The target is a peroxiredoxin from Balneolaceae.

Target sequence: MSMNKGDRAPEFQLTDTNGDKVTLKEIQAQGQGDTILLFFPLAFSGVCTKEMCTVRDNMKLYNAFKATITAISVDSFFTLKEFKKANNINFTLLSDFNREASKTYGVLYEDYFGMKGVSKRSAFIISPEGKIKYAEVLEDSGQQPDFKAIQNILSGK

Starting binder sequence: DEEEELEEQSELAFNYVMDRYLFEKYGSPGDEEPYAKALKKLLAKAEEMVKKGLTFEEIEEEIK

This is the structural model for those sequences.
């Protein structure tokens, strides 16, 4: 049940690092353009840390595209709060602790090294109208999203 | 790359067990300080444990 270009992006309500509930609609209302959702497996791994720090270091570019960036993992919001602080992450992190958004977006590993309910690294671009413009789901946890492809789509306005 | 995936896989397994353990022990309102302290202690052990090449079940036994 993977998401495809043109699909309506599933709604969610998840917990941010302050313990507050946040919906996709509210995230979209924060910006004037596309919303980027980045699912990642778990905080503090080397590949996850590199991914988030890469996004952090390019925020000026994403702001110029008027894009809103949100990253989602199945970690508790307690762990995500520490992850955000430790790495000076300057965008929203959301806890999908109950795997609801990861399931509806079709990004859960069935069983990954004995772990059940871990999200595959993935990237979605959602238009202001709520339609998916880009979907990338990575089976290999060691790979990064194709940030060049993402930036090209954002710039095509 | 296969080597980077295997290392990431092991790190994810450690962090999976760590998050579950910390939430079970400290996942209550007002427990943010002890949670953060315990998390820092476990993260300090992460590199050494990952290098051992443990299975998921062995990581579960080590973090109790």
């Amino acid at each position: 049940m993977s998401m495809n270009k043109g699909d309506r992006a599933p709604e969610f309500q998840l917990t941010d690092t302050n313990g507050d509930k946040v919906t996709l609609k509210e995230i979209q209302a924060q910006g004037q353009g596309d919303t980027i959702l980045l699912f990642f497996p778990l905080a503090f791994s080397g590949v996850c840390t590199k991914e988030m720090c890469t996004v952090r270091d390019n925020m000026k570019l994403y702001n110029a595209f008027k894009a809103t960036i949100t990253a989602i993992s199945v970690d508790s919001f307690f762990t995500l709060k520490e992850f955000k602080k430790a790495n000076n992450i300057n965008f929203t992190l959301l806890s999908d602790f109950n795997r609801e958004a990861s399931k509806t977006y079709g990004v859960l590993y069935e069983d990954y090294f004995g772990m059940k309910g871990v999200s595959k690294r993935s990237a979605f671009i959602i238009s202001p109208e709520g339609k998916i413009k880009y979907a990338e789901v990575l089976e290999d946890s060691g790979q990064q999203p194709d940030f060049k492809a993402i930036q090209n789509i954002l710039s095509g306005k | 790359d296969e080597e980077e995936e295997l290392e990431e896989q092991s790190e994810l397994a450690f962090n999976y067990v760590m998050d579950r353990y910390l939430f079970e022990k400290y996942g209550s309102p007002g427990d943010e300080e002890p949670y953060a302290k315990a998390l820092k202690k476990l993260l300090a052990k992460a590199e050494e444990m990952v290098k051992k090449g443990l299975t998921f079940e062995e990581i579960e036994e080590e973090i109790k």

All structures and effects on binding are computed rather than measured, and reflect how a predictive model judges the interface.

The first variant changes binder Glu5 to Asn, and its affinity in silico falls far below that of the parent, the best design so far. Glu5, on the first helix, hydrogen bonds to target Tyr112 and lies against the like-charged Asp140. With Asn, the binder cannot be placed reliably, so the cause is unclear. The edit is dropped.

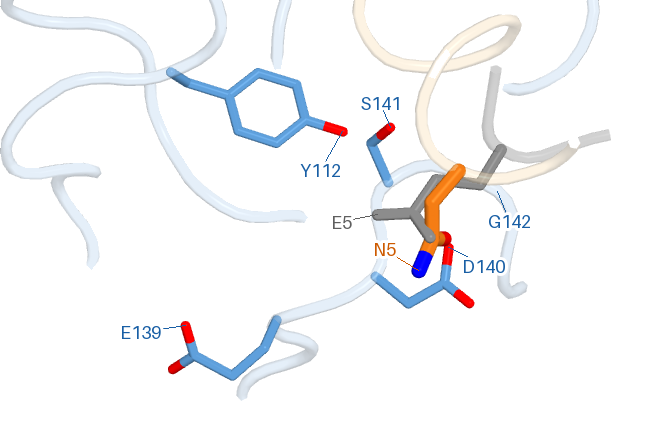
Binder Glu5 to Asn, overlaid on the parent's pose near target Tyr112 and Asp140, with the old side chain gray, the new one orange and target residues blue. The close-ups each come from a single predicted structure, whose polar contacts are dashed; some don't hold up in repeat predictions, and the text doesn't count them.

Following the edit of Ala13 to Asp, the binder is predicted to bind much less tightly. Ala13 rests against target Phe113 and Met115, and the variant has no dependable pose. A charge on so short a side chain would plausibly be hard to keep hydrated beside these nonpolar residues. The parent is retained.

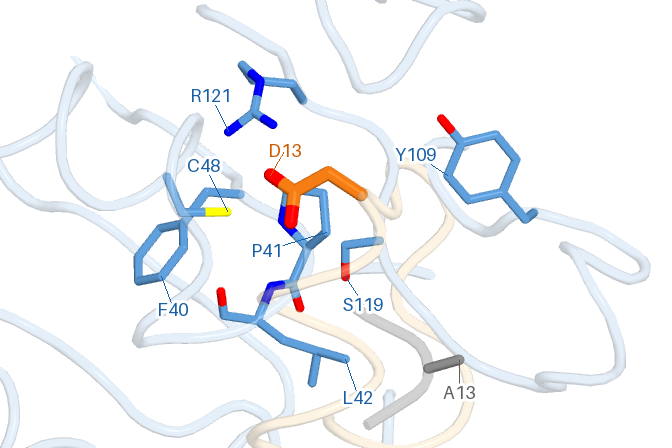
Binder Ala13 to Asp, overlaid on the parent's pose, with target Phe40, Pro41, Leu42 and Arg121.

In this model, Leu12 to Pro appears to leave the binder far worse at binding. Leu12 sits among target Pro41, Leu42, Ser45 and Met115, whereas proline reaches only Tyr112, and binder Glu5 also loses its contacts. Lost nonpolar packing is a likely cause, perhaps compounded by proline's tendency to disrupt a helix. The edit is discarded.

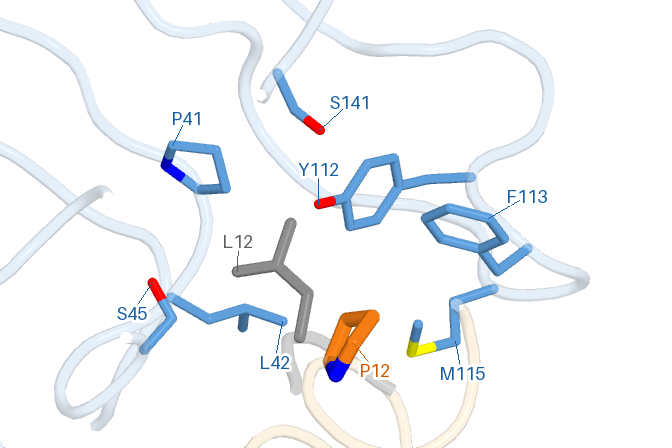
Binder Leu12 to Pro, with target Pro41, Leu42, Ser45, Tyr112 and Met115.

With Phe23 changed to Leu, computed affinity declines relative to the parent. Both side chains touch target Ser76, Phe78 and Phe97. Elsewhere, binder Asn15 gains contact with target Leu42, while binder Ala13 and Asp19 stop packing against target Phe113 and Asp75, respectively. A flat aromatic ring may fit the target's phenylalanines better than a smaller, branched side chain. Phe23 stays.

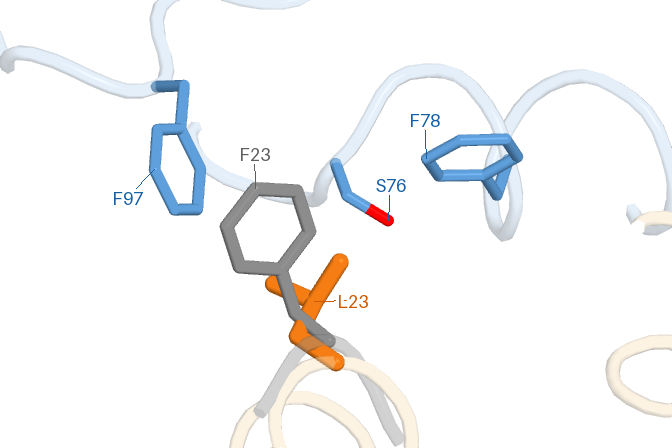
Binder Phe23 to Leu, with target Ser76, Phe78 and Phe97.

After Phe56 is changed to Leu, the binder is expected to bind more tightly. This residue on the third helix meets target Gly114 and Met115 in both forms, and binder Ala13 loses its contact with target Phe113. Leucine may fit this surface more easily, although the contacts do not explain the gain. This variant becomes the parent.

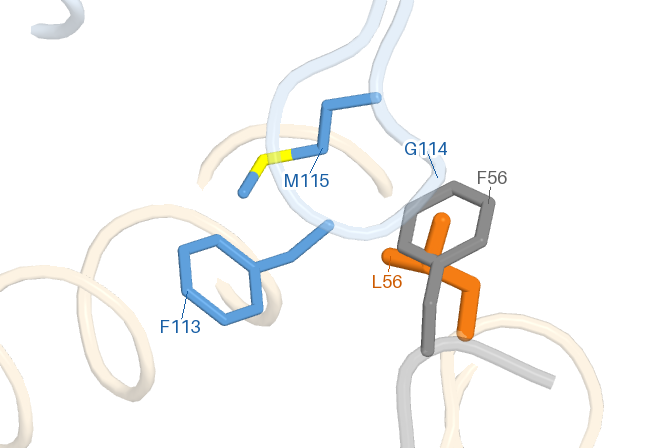
Binder Phe56 to Leu, with target Phe113, Gly114 and Met115.

Combining Arg20 to Asn, Glu47 to Lys and Leu54 to Met appears to leave the modelled binder much worse at binding. None of these positions touches the target consistently before or after, though binder Glu5 loses its hydrogen bond to target Tyr112. An indirect effect through the binder's fold or charge is possible, but no single edit can be blamed. All are dropped.

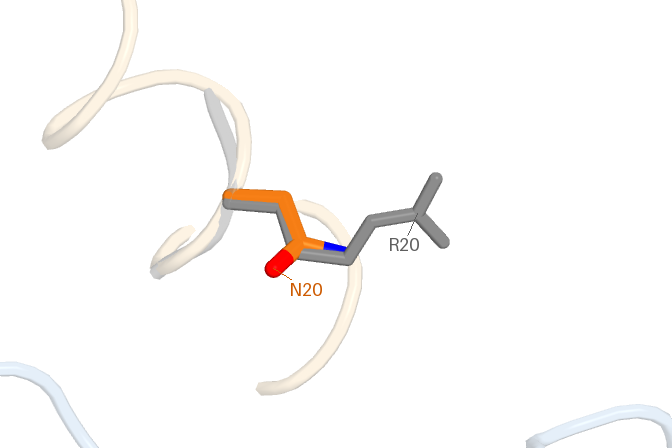
Binder Arg20 to Asn, with no target residue near enough to be drawn.

With Glu11 to Asp, Ala13 to Gln and Pro29 to Lys together, affinity in silico improves over the parent. Asp11 preserves the contact with target Ser45 and the hydrogen bond to the backbone of Gly46. Gln13 still lies against target Met115 and adds a hydrogen bond to the Phe113 backbone, while position 29 remains out of steady contact. Binder Asn15 gains target Phe44, and binder Gln9 loses target Tyr112.

Glutamine is neutral and longer than the aspartate tried at position 13, and its amide can donate a hydrogen bond. That may help here, but the gain can be assigned only to the edits as a group. All three are carried forward in the new parent.

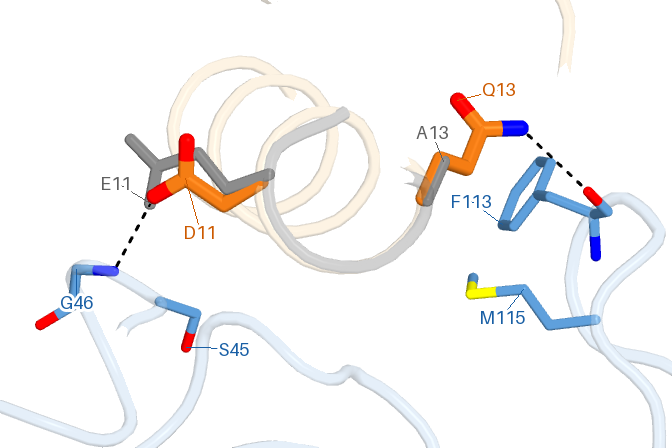
Binder Glu11 to Asp and Ala13 to Gln, with target Ser45, Gly46, Phe113 and Met115.

Following Phe23 to Tyr, the binder is predicted to bind about as tightly as the parent. Tyrosine keeps the packing against target Phe78 and Phe97, and its hydroxyl finds no partner on the target. Taken with the leucine result, this suggests that the aromatic ring is what matters. The parent is unchanged.

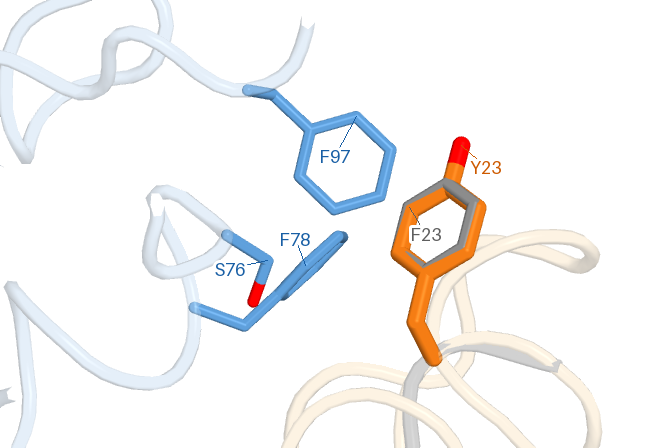
Binder Phe23 to Tyr, with target Ser76, Phe78 and Phe97.

In this model, Glu3 to Arg, Phe23 to Tyr and Ala44 to Glu together seem to make the binder far worse at binding. No reliable pose emerges. Because Tyr23 alone is tolerated, the loss probably involves one or both of the other edits, although neither position has a lasting target contact in the parent. The set is rejected.

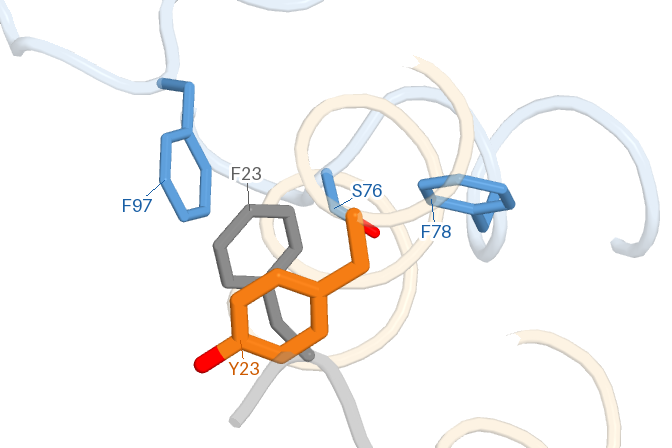
Binder Phe23 to Tyr, overlaid on the parent's pose, with target Ser76, Phe78 and Phe97.

The Leu12 to Lys variant's computed affinity drops far below the parent's. Leu12 here contacts target Pro41, Leu42, Ser45, Tyr112 and Met115, and with lysine the binder's placement becomes uncertain. Lysine suits a helix, but would put a charge in a largely nonpolar site. As with proline, the likely problem is the loss of leucine's hydrophobic fit. Leu12 is kept.

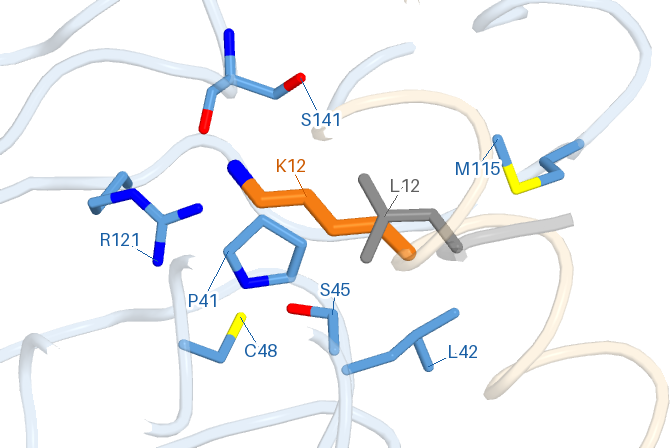
Binder Leu12 to Lys, overlaid on the parent's pose, with target Pro41, Leu42, Met115 and Arg121.

After the edits Glu4 to His, Phe23 to Leu and Tyr35 to Asn, the binder is expected to bind much less tightly, and its pose is unresolved. In the parent, Glu4 only grazes target Val47 and Gly142. Phe23 meets target Phe78 and Phe97, while Tyr35, on the second helix, lies against Phe78 and Thr79 and hydrogen bonds to Ser76 and Thr79. Removing both rings around target Phe78 is a plausible cause, though the contributions cannot be separated. None of the edits is kept.

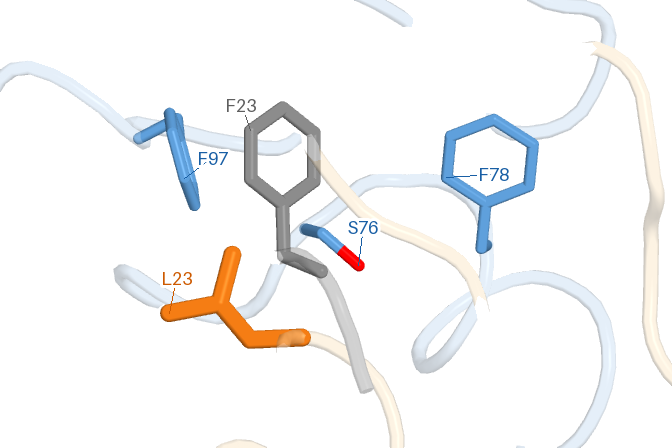
Binder Phe23 to Leu, overlaid on the parent's pose, with target Ser76, Phe78 and Phe97.

On its own, Leu54 to Met appears to leave the modelled binder no better or worse at binding. This loop position stays clear of the target with either side chain. The result suggests that Met54 alone does not account for the earlier loss when it accompanied Asn20 and Lys47. The parent stands.

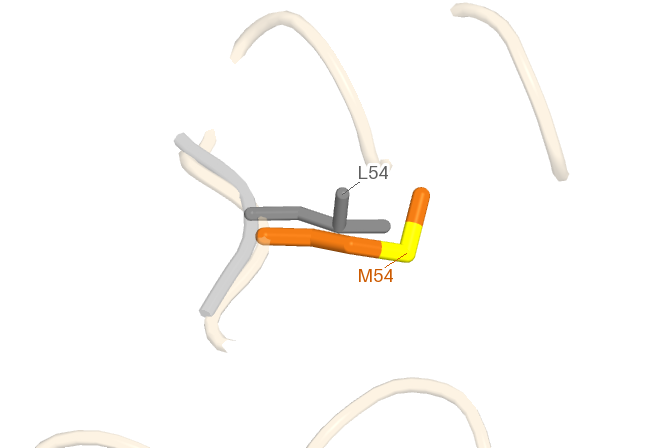
Binder Leu54 to Met, with no target residue within drawing range.

In silico, changing Tyr35 to Glu lowers affinity sharply and yields no trustworthy pose. Glutamate could in principle accept hydrogen bonds from target Ser76 and Thr79, but it offers no ring to cover Phe78 and Thr79. Losing that surface and introducing a charge probably both contribute. The edit is not adopted.

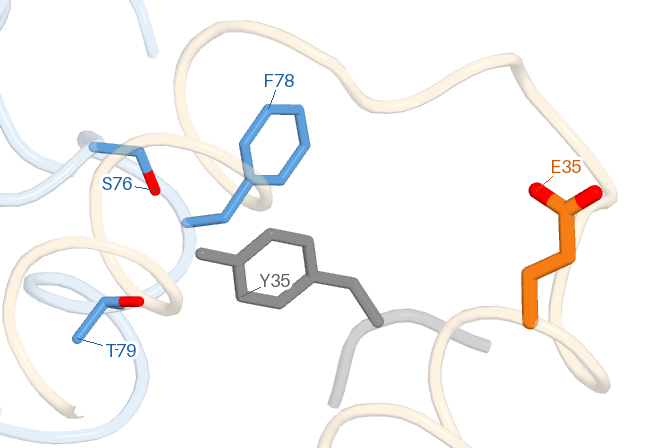
Binder Tyr35 to Glu, overlaid on the parent's pose, with target Ser76, Phe78 and Thr79.

Following Val50 to Ile, the binder is predicted to hold the target about as tightly as before. Neither side chain makes sustained contact with the target from this position on the second helix, and the added methyl group seems to be easily accommodated. The parent keeps Val50.

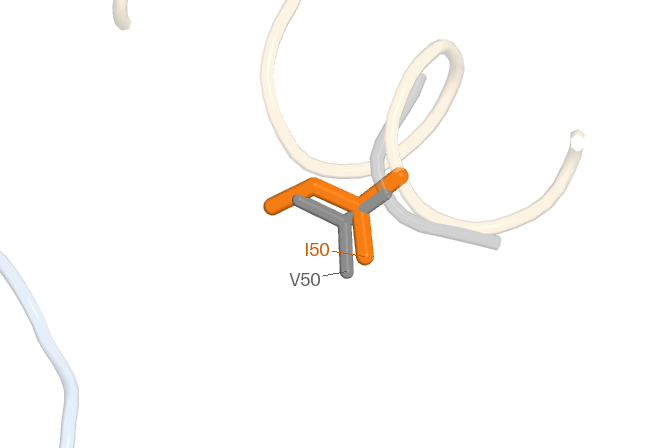
Binder Val50 to Ile, with no target residue close enough to show.

In this model, Asp11 to Asn, Asp19 to Ala and Ala36 to Val together appear to weaken binding greatly, leaving no reliable pose. In the parent, Asp11 engages target Ser45 and Gly46, and Ala36 rests against target Glu82. Asp19, despite lying beside the like-charged target Asp75, hydrogen bonds to Thr79 and to the side chain and backbone of Ser76. Alanine cannot make those bonds, and valine may crowd Glu82, but neither effect is isolated. The edits are discarded.

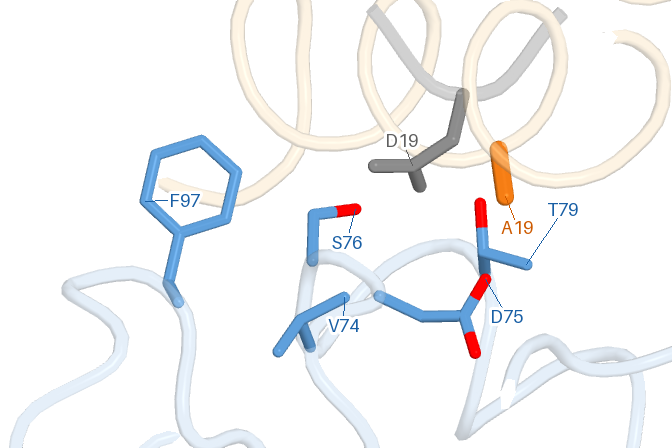
Binder Asp19 to Ala, overlaid on the parent's pose, with target Asp75, Ser76 and Thr79.

With Leu12 to Arg, Asn15 to Ser and Leu56 to Val, computed affinity falls far short of the parent's. Arg12 gives up leucine's packing, hydrogen bonds to target Ser141 and brings its positive charge near target Arg121. Ser15 keeps the hydrogen bond to the target Ala43 backbone but no longer covers Leu42 and Phe44, and Val56 only brushes target Phe113 and Met115.

Binder Glu5 also loses its bond to target Tyr112 and its packing against Asp140, and binder Glu8 its bond to target Ser45. New contacts from binder Met18 and Leu39, to target Phe44 and Thr79 respectively, apparently do not compensate. The loss fits the other results at position 12, though all three edits reduce packing. The parent is retained.

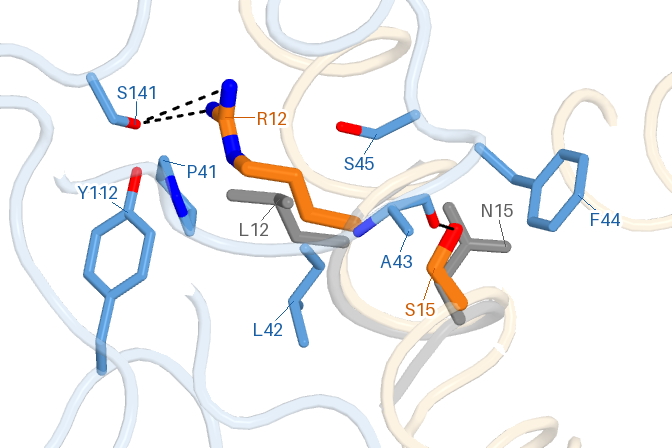
Binder Leu12 to Arg and Asn15 to Ser, with target Leu42, Ala43, Phe44 and Ser141.

After Tyr35 is changed to Phe, the binder is expected to bind about as tightly as the parent. The hydrogen bonds to target Ser76 and Thr79 disappear, but the ring still lies against Phe78 and Thr79, and binder Asp19 gains packing against target Ser76. Set beside the glutamate result, this implies that the ring matters more than the hydroxyl. Tyr35 stays.

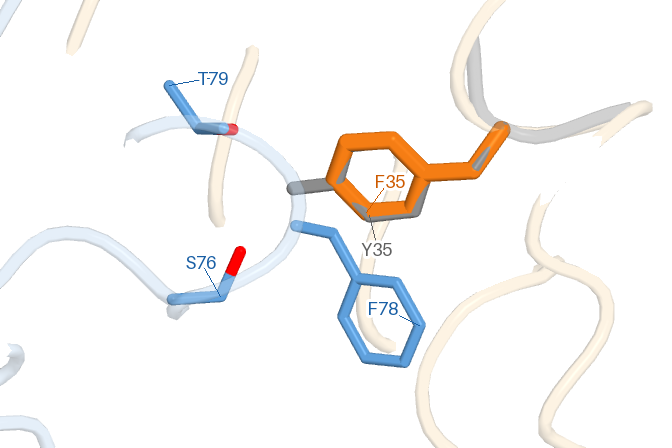
Binder Tyr35 to Phe, with target Ser76, Phe78 and Thr79.

In this model, Glu5 to Ala seems to leave binding essentially unchanged. Alanine gives up the hydrogen bond to target Tyr112 and only skims Asp140, but it also removes the pairing of like charges, and these effects may cancel. The large loss with Asn5, in an earlier parent, is therefore hard to attribute to that bond. Asparagine's weaker preference for helices is one possible explanation. The edit is not carried forward.

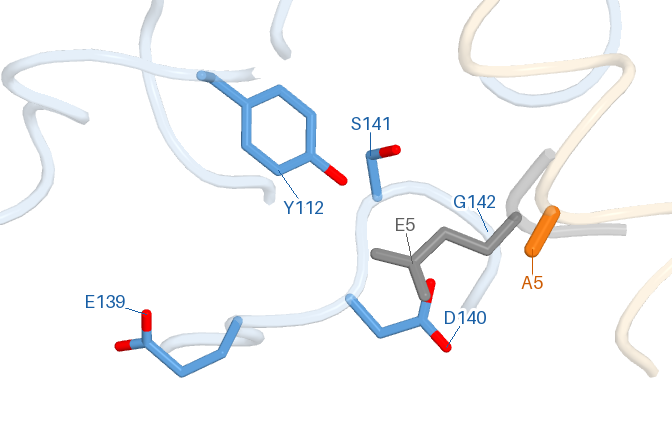
Binder Glu5 to Ala, with target Tyr112 and Asp140.

The best design overall carries Glu11 to Asp, Ala13 to Gln, Pro29 to Lys and Phe56 to Leu. It is predicted to bind better than the starting design, and its interface is modelled with confidence.

Final binder sequence: DEEEELEEQSDLQFNYVMDRYLFEKYGSKGDEEPYAKALKKLLAKAEEMVKKGLTLEEIEEEIK

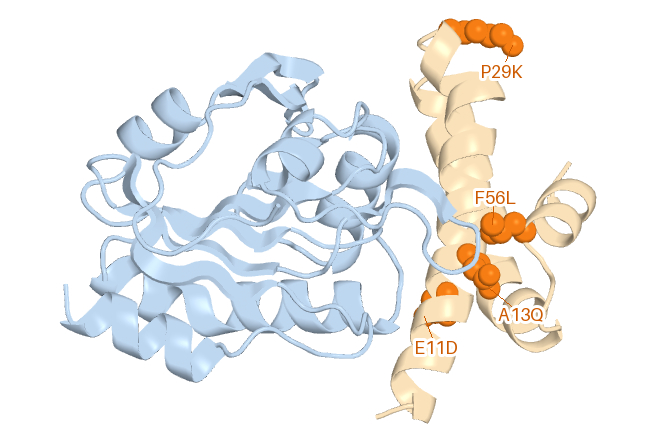
The whole final complex, with the target pale blue, the binder pale orange and the side chains that differ from the start as orange spheres.

Against this target, the predictions favor hydrophobic coverage of two patches. The first, around target Pro41, Leu42 and Met115, takes leucine at binder position 12, supported by Tyr16, with leucine preferred over phenylalanine at position 56. The second, around target Phe78, Thr79 and Phe97, takes aromatic rings at binder positions 23 and 35, where phenylalanine and tyrosine serve about equally.

The favored design also has polar anchors, whose individual value is untested. Binder Glu8 forms a salt bridge with target Arg121, and binder Glu32 with target Lys81. Binder Asp19 hydrogen bonds to target Ser76 and Thr79, while binder Asp11, Gln13 and Asn15 bond to the target backbone. Position 5 accepts glutamate or alanine.

The predictions disfavor proline or a positive charge at binder position 12, aspartate at 13, asparagine at 5, leucine at 23 and glutamate at 35. They also favor caution away from the interface, where conservative single edits change little but combined edits that alter charge can accompany large losses in predicted binding.